How does an antibody grip a surface that is both greasy and charged? This site on CutA1, a divalent ion tolerance protein from Hyphomicrobiales, mixes aromatic rings with acidic side chains. Burying a ring is usually favorable, but taking water away from a carboxylate has a cost.

The target sequence is: MSTDAAFALVMTTCGGAENARRIAQALVEDRLAACVQILPIESFYRWEDAVQNDQELLLFCKIKRDDYADVEAAILSLHEYVTPEIVEIDISQGAPAYLAWITSATR

The starting antibody Fv is: VH: EVQLVESGAEVKKPGSSVKVSCKASGGTFSMAVISWVRQAPGQGLEWMGRILTINGATRYAQKFQGRVTITADESTSTAYMELSSLRSEDTAVYYCARLIIFKSRYRLEYWGQGTTVTVSS VL: QSALTQPASVSGSLGQSVTISCTGTSSDVGNLRALSWYQQHPGKAPNLMIYDNKRASGVSNRFSGSKSGNTASLTISGLQAEDEADYYCSSLDNNLLLVFGGGTKLTVL

Co-folded model of the target and the binder:
């Protein structure tokens, strides 16, 4: 039942490790995310009629779905990109103890 | 074609403020990124900061944090740079430039003609 | 004291080639991200020449850029009198803030 999702994964991508760590630290300290995982990635995308290839850092943020607007605002305030990727994916299922922990670790 | 036209030269006293304007034409201002760069006499280029015209978000170089304010007025397609607490070392030519930016892709493609600001007593 | 180091001056004769270097001297700029080159004639605004190893619109193919390790190079072939100018490299630091090199004065002999 996707309309009943209580938890979400938020994805955002940074160009540098300092910015990724700053966003991760702030989201967890402010109890907006229970956990933020940082993954090194290789990105391919079109820009100005050419395929670009960049090394980037992907953040996975485990949140309560109801906090998304506040999570987005916090990321926007700290993100160094002018047009950052910020998207939400509903968590349709999870291990009950883990989902309960997300609630206890957040606002 | 994108063009940036800056306001005229200014002579200012130490301790005062200056506000330089940069009027854009020939492009979409609502989605623009305007940067400010200065150059003291006989010196190199020094980046000061930038503004996103869509929402007014700014970034400033650390050296200027607290003294510089960059703003934009979409209705007139004009960006502004205000530098406060002027000192003689702020005597420089002040350029606006349109920043082309996406992710870590970054360049100053279009430049204004420059505004000379002289700070003297 | 820019983190991007350029020679203060270089010179070359008409018709010859010259290379201007730009070296990232700290870990903060050593990757030379968004490396670009600007030309500035006296009394004029800077003009974008090279960005991300591409020539800007309207720039002669006599201008080319390259990068190896922490050093980028601007090469100008077939030197002409109009090439006499100051040249600046730029890059992003680890906070994605723009940094300029100290500039290089090119004299055409």

Every structure and binding effect here is computed rather than measured. Residues are numbered sequentially along each chain.

At the start, the third heavy-chain loop, CDR-H3, lies against target Tyr45, Trp47 and Tyr81 and reaches the nearby acids. CDR-H2 meets target Glu80 and Val82, while the light chain touches target Gly15, Glu80 and Tyr81. Each trial modifies the working design, the best so far, and is compared with it.

The first trial pairs heavy-chain Arg50→Trp with light-chain Leu96→Met, and predicted affinity is far lower. Arg50 only grazes target Glu80 and Val82, whereas Leu96 rests against target Glu80 and Tyr81. The variant cannot be placed reliably, so its contacts are unknown and neither change can be singled out.

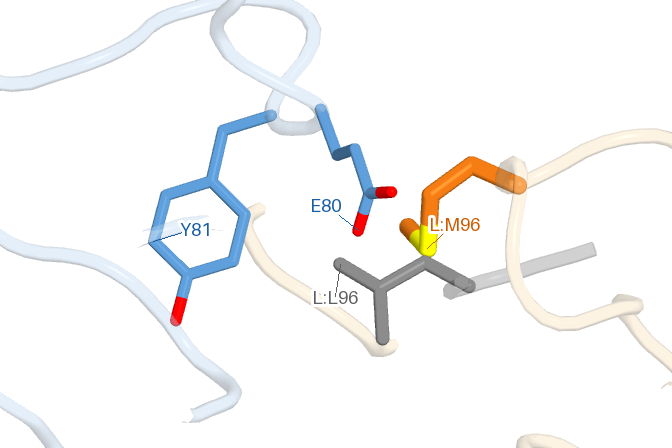
Light-chain Leu96→Met beside target Glu80 and Tyr81, with the old side chain gray, the new one orange and target residues blue. The close-ups each come from a single predicted structure, whose polar contacts are dashed; the description keeps to bonds found in a majority of the models.

With heavy-chain Phe102→Val and Lys103→Asn plus light-chain Leu96→Gly, the modelled interaction gets much weaker. Phe102 ordinarily covers target Tyr45 and Trp47, while Lys103 lies along target Tyr45 and Tyr81 and forms a salt bridge with Glu56. No dependable pose emerges, plausibly because all three replacements are shorter and a charge is gone.

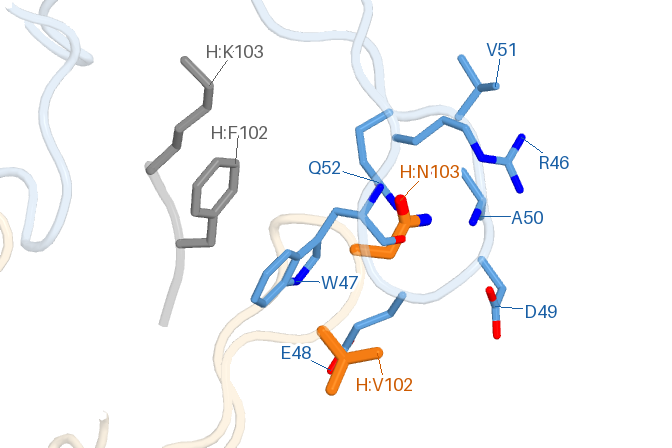
Heavy-chain Lys103→Asn and Phe102→Val, overlaid on the earlier pose near target Trp47, Glu48 and Gln52.

Heavy-chain Ile101→Asp and light-chain Arg33→Gly give lower predicted affinity. Where Ile101 touches target Val82, aspartate hydrogen-bonds to target Tyr45 but sits near Asp54, which probably repels it. Glycine loses Arg33's hydrogen bond to the target Gly15 backbone. The antibody shifts, gaining contacts with target Trp47 and Glu48 but losing others, including heavy-chain Arg59's salt bridge to target Glu80.

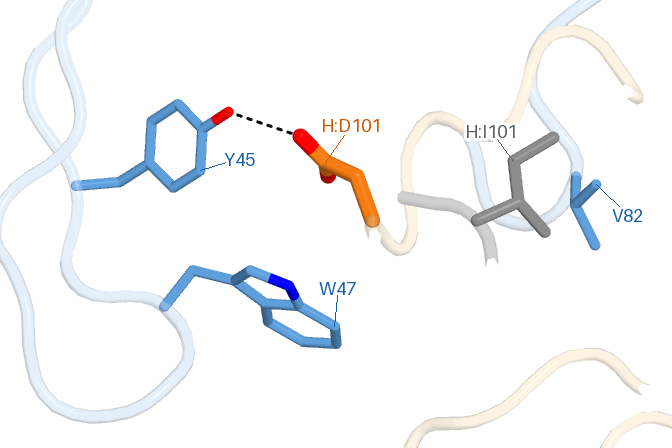
Heavy-chain Ile101→Asp with target Tyr45, Trp47 and Val82.

Next come heavy-chain Phe102→Val and Arg107→Lys, which leave the modelled interaction far weaker and the pose uncertain. Lysine keeps the charge that Arg107 pairs with target Glu48, but has less reach, and valine offers no ring to target Tyr45 and Trp47. Either loss could be responsible.

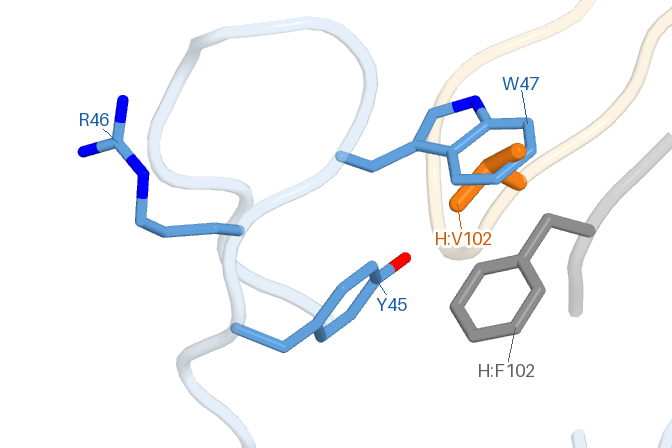
Heavy-chain Phe102→Val, overlaid on the earlier pose beside target Tyr45, Arg46 and Trp47.

When heavy-chain Phe102→Val and Ser104→Glu accompany light-chain Asn95→Tyr, predicted affinity is much lower. Ser104 and Asn95 only skim the target, so the missing Phe102 ring is a natural suspect. Glutamate may also be unwelcome on this acidic surface, though there is no trustworthy pose to inspect.

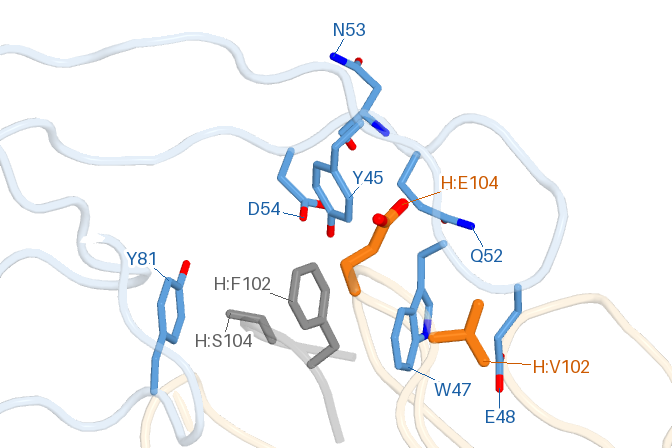
Heavy-chain Phe102→Val and Ser104→Glu, overlaid on the earlier pose near target Tyr45, Trp47, Asp54 and Tyr81.

Heavy-chain Lys103→Leu and Arg105→Leu make the modelled interaction much weaker, with no settled pose. In the working design, Arg105 leans on target Trp47, hydrogen-bonds to Tyr45 and Gln52, and pairs with Asp54. Leucine is greasy enough for the rings, but cannot supply those polar contacts or Lys103's bridge to target Glu56.

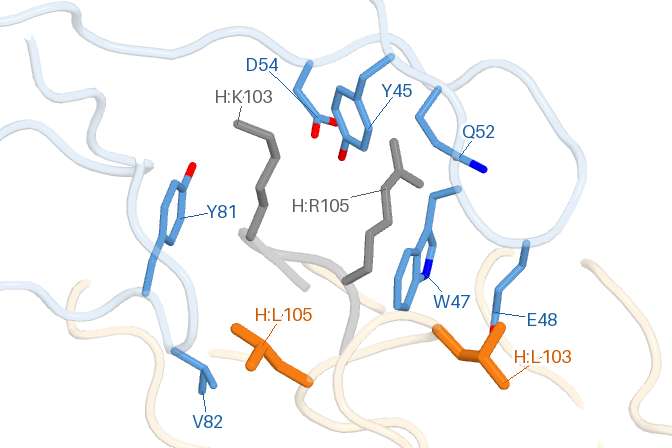
Heavy-chain Arg105→Leu and Lys103→Leu, overlaid on the earlier pose among target Tyr45, Trp47, Gln52 and Asp54.

Predicted affinity for heavy-chain Arg50→Lys with Arg107→Ser is far lower. The first change conserves charge at a marginal contact, while the second removes the charge facing target Glu48. That makes serine the likelier culprit, although the variant's placement is unresolved.

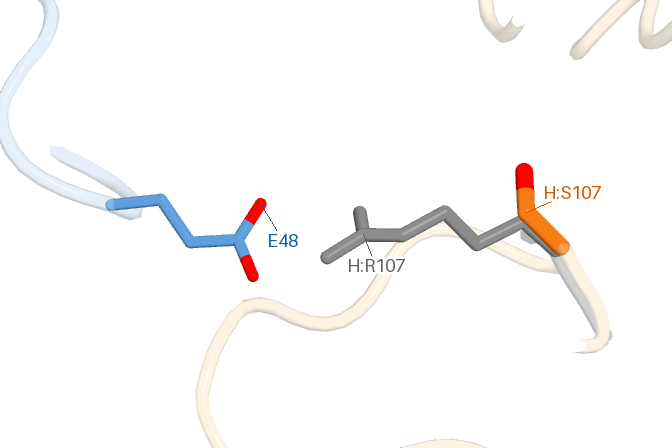
Heavy-chain Arg107→Ser, overlaid on the earlier pose opposite target Glu48.

Combining heavy-chain Arg107→Trp with light-chain Leu96→Arg greatly weakens the modelled interaction and yields no reliable pose. Tryptophan cannot form the salt bridge to target Glu48. The new arginine, replacing a leucine that sits against target Glu80 and Tyr81, apparently does not compensate.

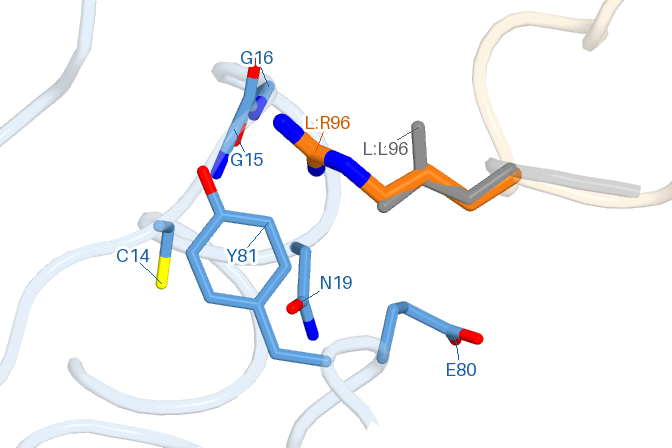
Light-chain Leu96→Arg, overlaid on the earlier pose near target Gly15, Glu80 and Tyr81.

After heavy-chain Arg105→Asn and Arg107→Lys, predicted affinity is much lower. The original arginines pair with target Asp54 and Glu48, respectively. Their replacements are polar too, so length, charge or the broad guanidinium tip may matter, but the pose is too uncertain to say which.

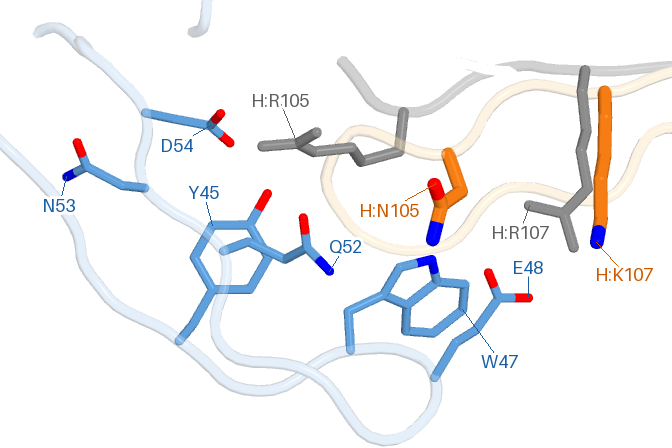
Heavy-chain Arg105→Asn and Arg107→Lys, overlaid on the earlier pose near target Glu48, Gln52 and Asp54.

With heavy-chain Ile101→Phe and Lys103→Arg, the modelled interaction gets stronger, and this variant replaces the start as the working design. Arg103 keeps lysine's contacts with target Tyr45, Tyr81 and Glu56, while Phe101 only brushes target Glu80 and Val82. Elsewhere, heavy-chain Met31 settles against target Val82, and target Glu80 gains a salt bridge from heavy-chain Arg50 and contact from Leu52 of the same loop. Light-chain Leu96 loses its packing. The benefit may lie in this wider adjustment.

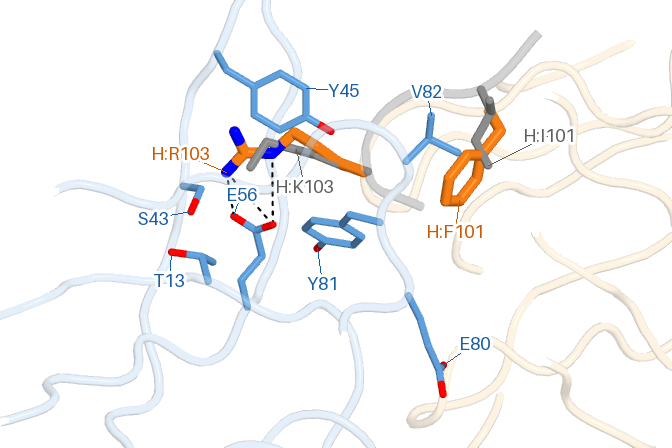
Heavy-chain Lys103→Arg and Ile101→Phe with target Tyr45, Glu56, Tyr81 and Val82.

Light-chain Tyr51→Asn and Asn95→Asp give far lower predicted affinity and no credible pose. Framework residue Tyr51 hardly reaches target Glu48, but in the current working design Asn95 hydrogen-bonds to target Glu18 and the backbone of Ala17 and Glu18. Aspartate would replace an amide donor with a negative charge beside that acid, a likely source of repulsion.

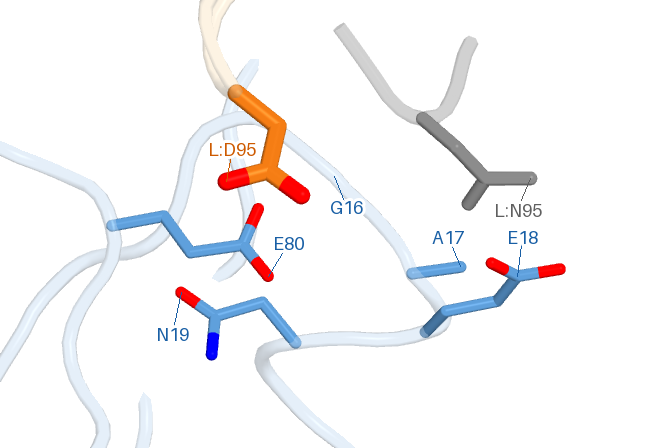
Light-chain Asn95→Asp, overlaid on the earlier pose beside target Ala17 and Glu18.

Heavy-chain Phe102→Leu and Ser104→Thr leave the modelled interaction much weaker. Phe102's packing against target Tyr45 and Trp47 disappears, as does the hydrogen bond Ser104 now makes to target Asp54. In a different pose, Leu102 and Thr104 form backbone-to-backbone hydrogen bonds with target Thr83 and Val82, respectively, apparently a poor exchange.

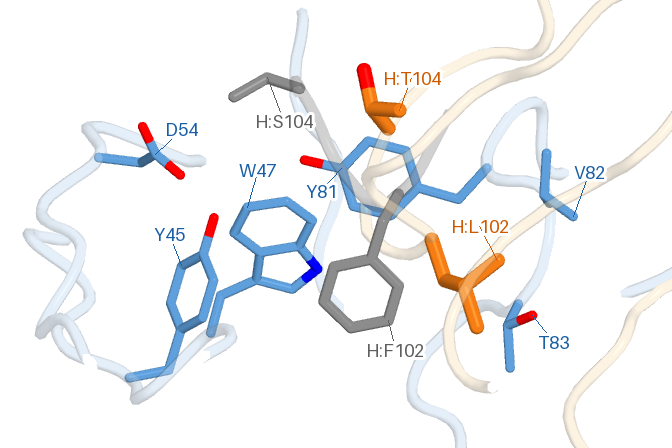
Heavy-chain Ser104→Thr and Phe102→Leu with target Tyr45, Trp47, Asp54, Val82 and Thr83.

Heavy-chain Phe101→Ile restores the starting residue alongside heavy-chain Tyr106→Gly, and predicted affinity is higher. Both changes enter the working design. Ile101 only grazes target Trp47 and Val82, and position 106 has no lasting target contact before or after. Heavy-chain Ser104 switches its hydrogen bond from target Asp54 to Tyr81, which light-chain Leu96 touches again, while heavy-chain Arg105 loses its hydrogen bonds to target Tyr45 and Gln52. These trades do not clearly explain the gain.

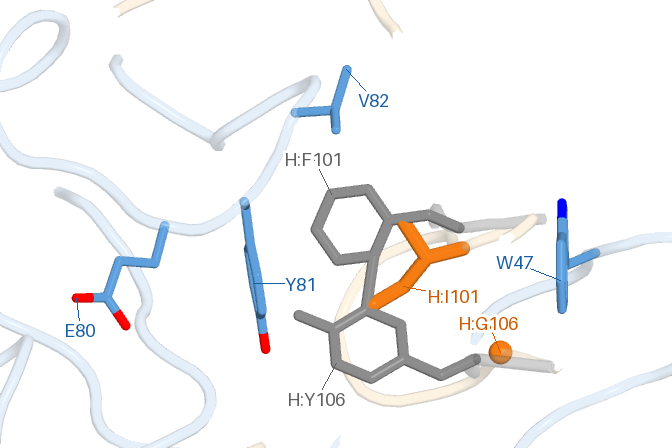
Heavy-chain Phe101→Ile and Tyr106→Gly with target Trp47, Glu80, Tyr81 and Val82.

The next trial combines heavy-chain Arg59→Lys and Arg107→Asp with light-chain Asn95→Phe, and the modelled interaction gets far weaker. Arg59 by now bridges target Glu18 and Glu80. Lysine might not span both, aspartate would face target Glu48 with a like charge, and phenylalanine lacks Asn95's hydrogen-bonding amide. Without a reliable pose, all remain suspects.

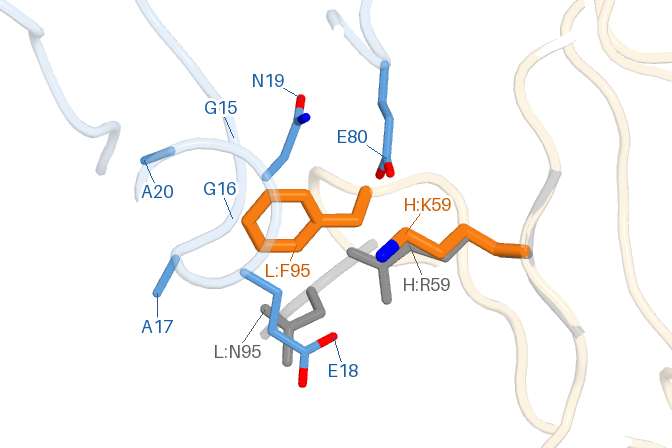
Light-chain Asn95→Phe and heavy-chain Arg59→Lys, overlaid on the earlier pose near target Ala17, Glu18 and Glu80.

For heavy-chain Phe102→Pro and Arg103→Tyr with light-chain Asn95→Asp, predicted affinity is much lower and the placement unclear. The changes remove the ring against target Tyr45 and Trp47, the charge paired with Glu56 and the amide beside Glu18. Proline may also distort the loop.

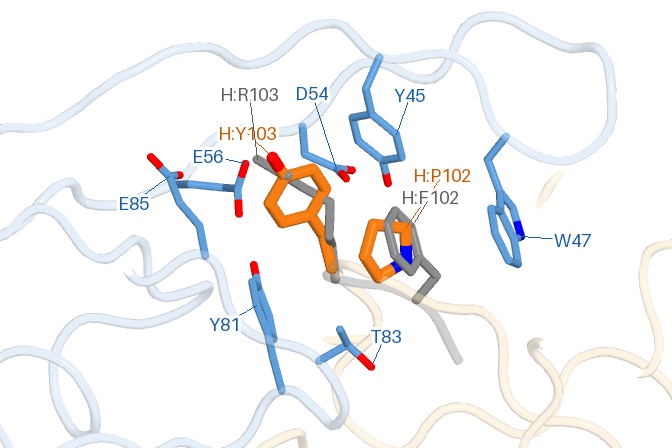
Heavy-chain Arg103→Tyr and Phe102→Pro with target Tyr45, Trp47, Glu56 and Tyr81.

Heavy-chain Ser30→Arg and Thr53→Val with light-chain Leu96→Ile make the modelled interaction stronger, and all are kept. Neither heavy-chain position touches the target steadily, before or after. Leu96 rests against target Gly15 and Tyr81, whereas isoleucine merely brushes Glu80. Light-chain Arg33 leaves target Gly15 for a salt bridge with Asp54, and light-chain Lys54 and Asn94 gain hydrogen bonds to the target backbone at Glu48 and Gly15. These may outweigh the lost contacts, including heavy-chain Ser104's bond to target Tyr81, but no single change can take the credit.

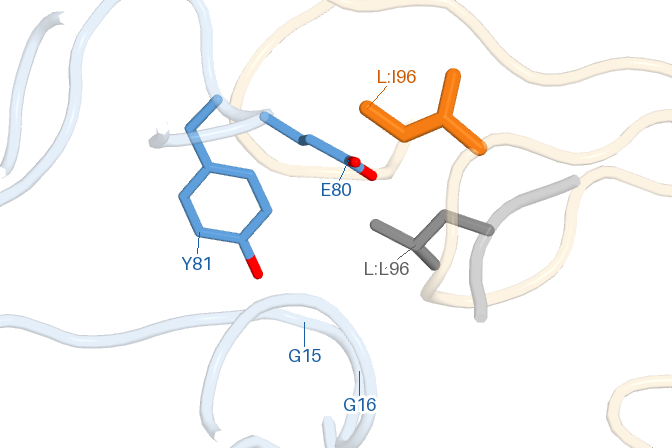
Light-chain Leu96→Ile with target Gly15, Gly16, Glu80 and Tyr81.

That variant is the best overall, with predicted affinity far higher than the start's: VH: EVQLVESGAEVKKPGSSVKVSCKASGGTFRMAVISWVRQAPGQGLEWMGRILVINGATRYAQKFQGRVTITADESTSTAYMELSSLRSEDTAVYYCARLIIFRSRGRLEYWGQGTTVTVSS VL: QSALTQPASVSGSLGQSVTISCTGTSSDVGNLRALSWYQQHPGKAPNLMIYDNKRASGVSNRFSGSKSGNTASLTISGLQAEDEADYYCSSLDNNILLVFGGGTKLTVL

It carries heavy-chain Ser30→Arg, Thr53→Val, Lys103→Arg and Tyr106→Gly, plus light-chain Leu96→Ile, and its interface is modelled with confidence.

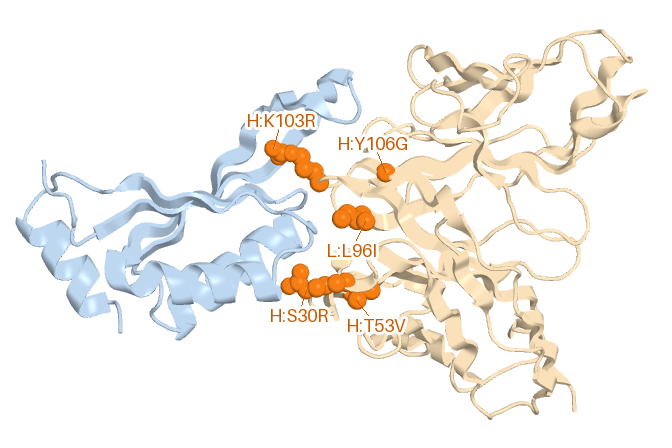
The final complex, with the target pale blue, the antibody pale orange and side chains that differ from the start as orange spheres.

For this target, the predictions favor an aromatic contact surrounded by well-placed positive charges. In heavy-chain CDR-H3, that means Phe102 against target Tyr45 and Trp47, and long basic side chains at 103, 105 and 107, all arginine in the best design, facing target Glu56, Asp54 and Glu48. Heavy-chain Arg50 and Arg59 pair with target Glu80, the latter also with Glu18, while hydrophobic heavy-chain Met31 and Leu52 cover target Val82. At the rim, the models favor hydrogen-bonding side chains such as heavy-chain Asn55 and light-chain Asn94, with light-chain Arg33 adding charge beside target Asp54.

The predictions disfavor removing the ring at heavy-chain 102, shortening or neutralizing the basic CDR-H3 residues, and placing acids near the target's own. Because every trial changes several residues together, these are recurring patterns rather than isolated effects.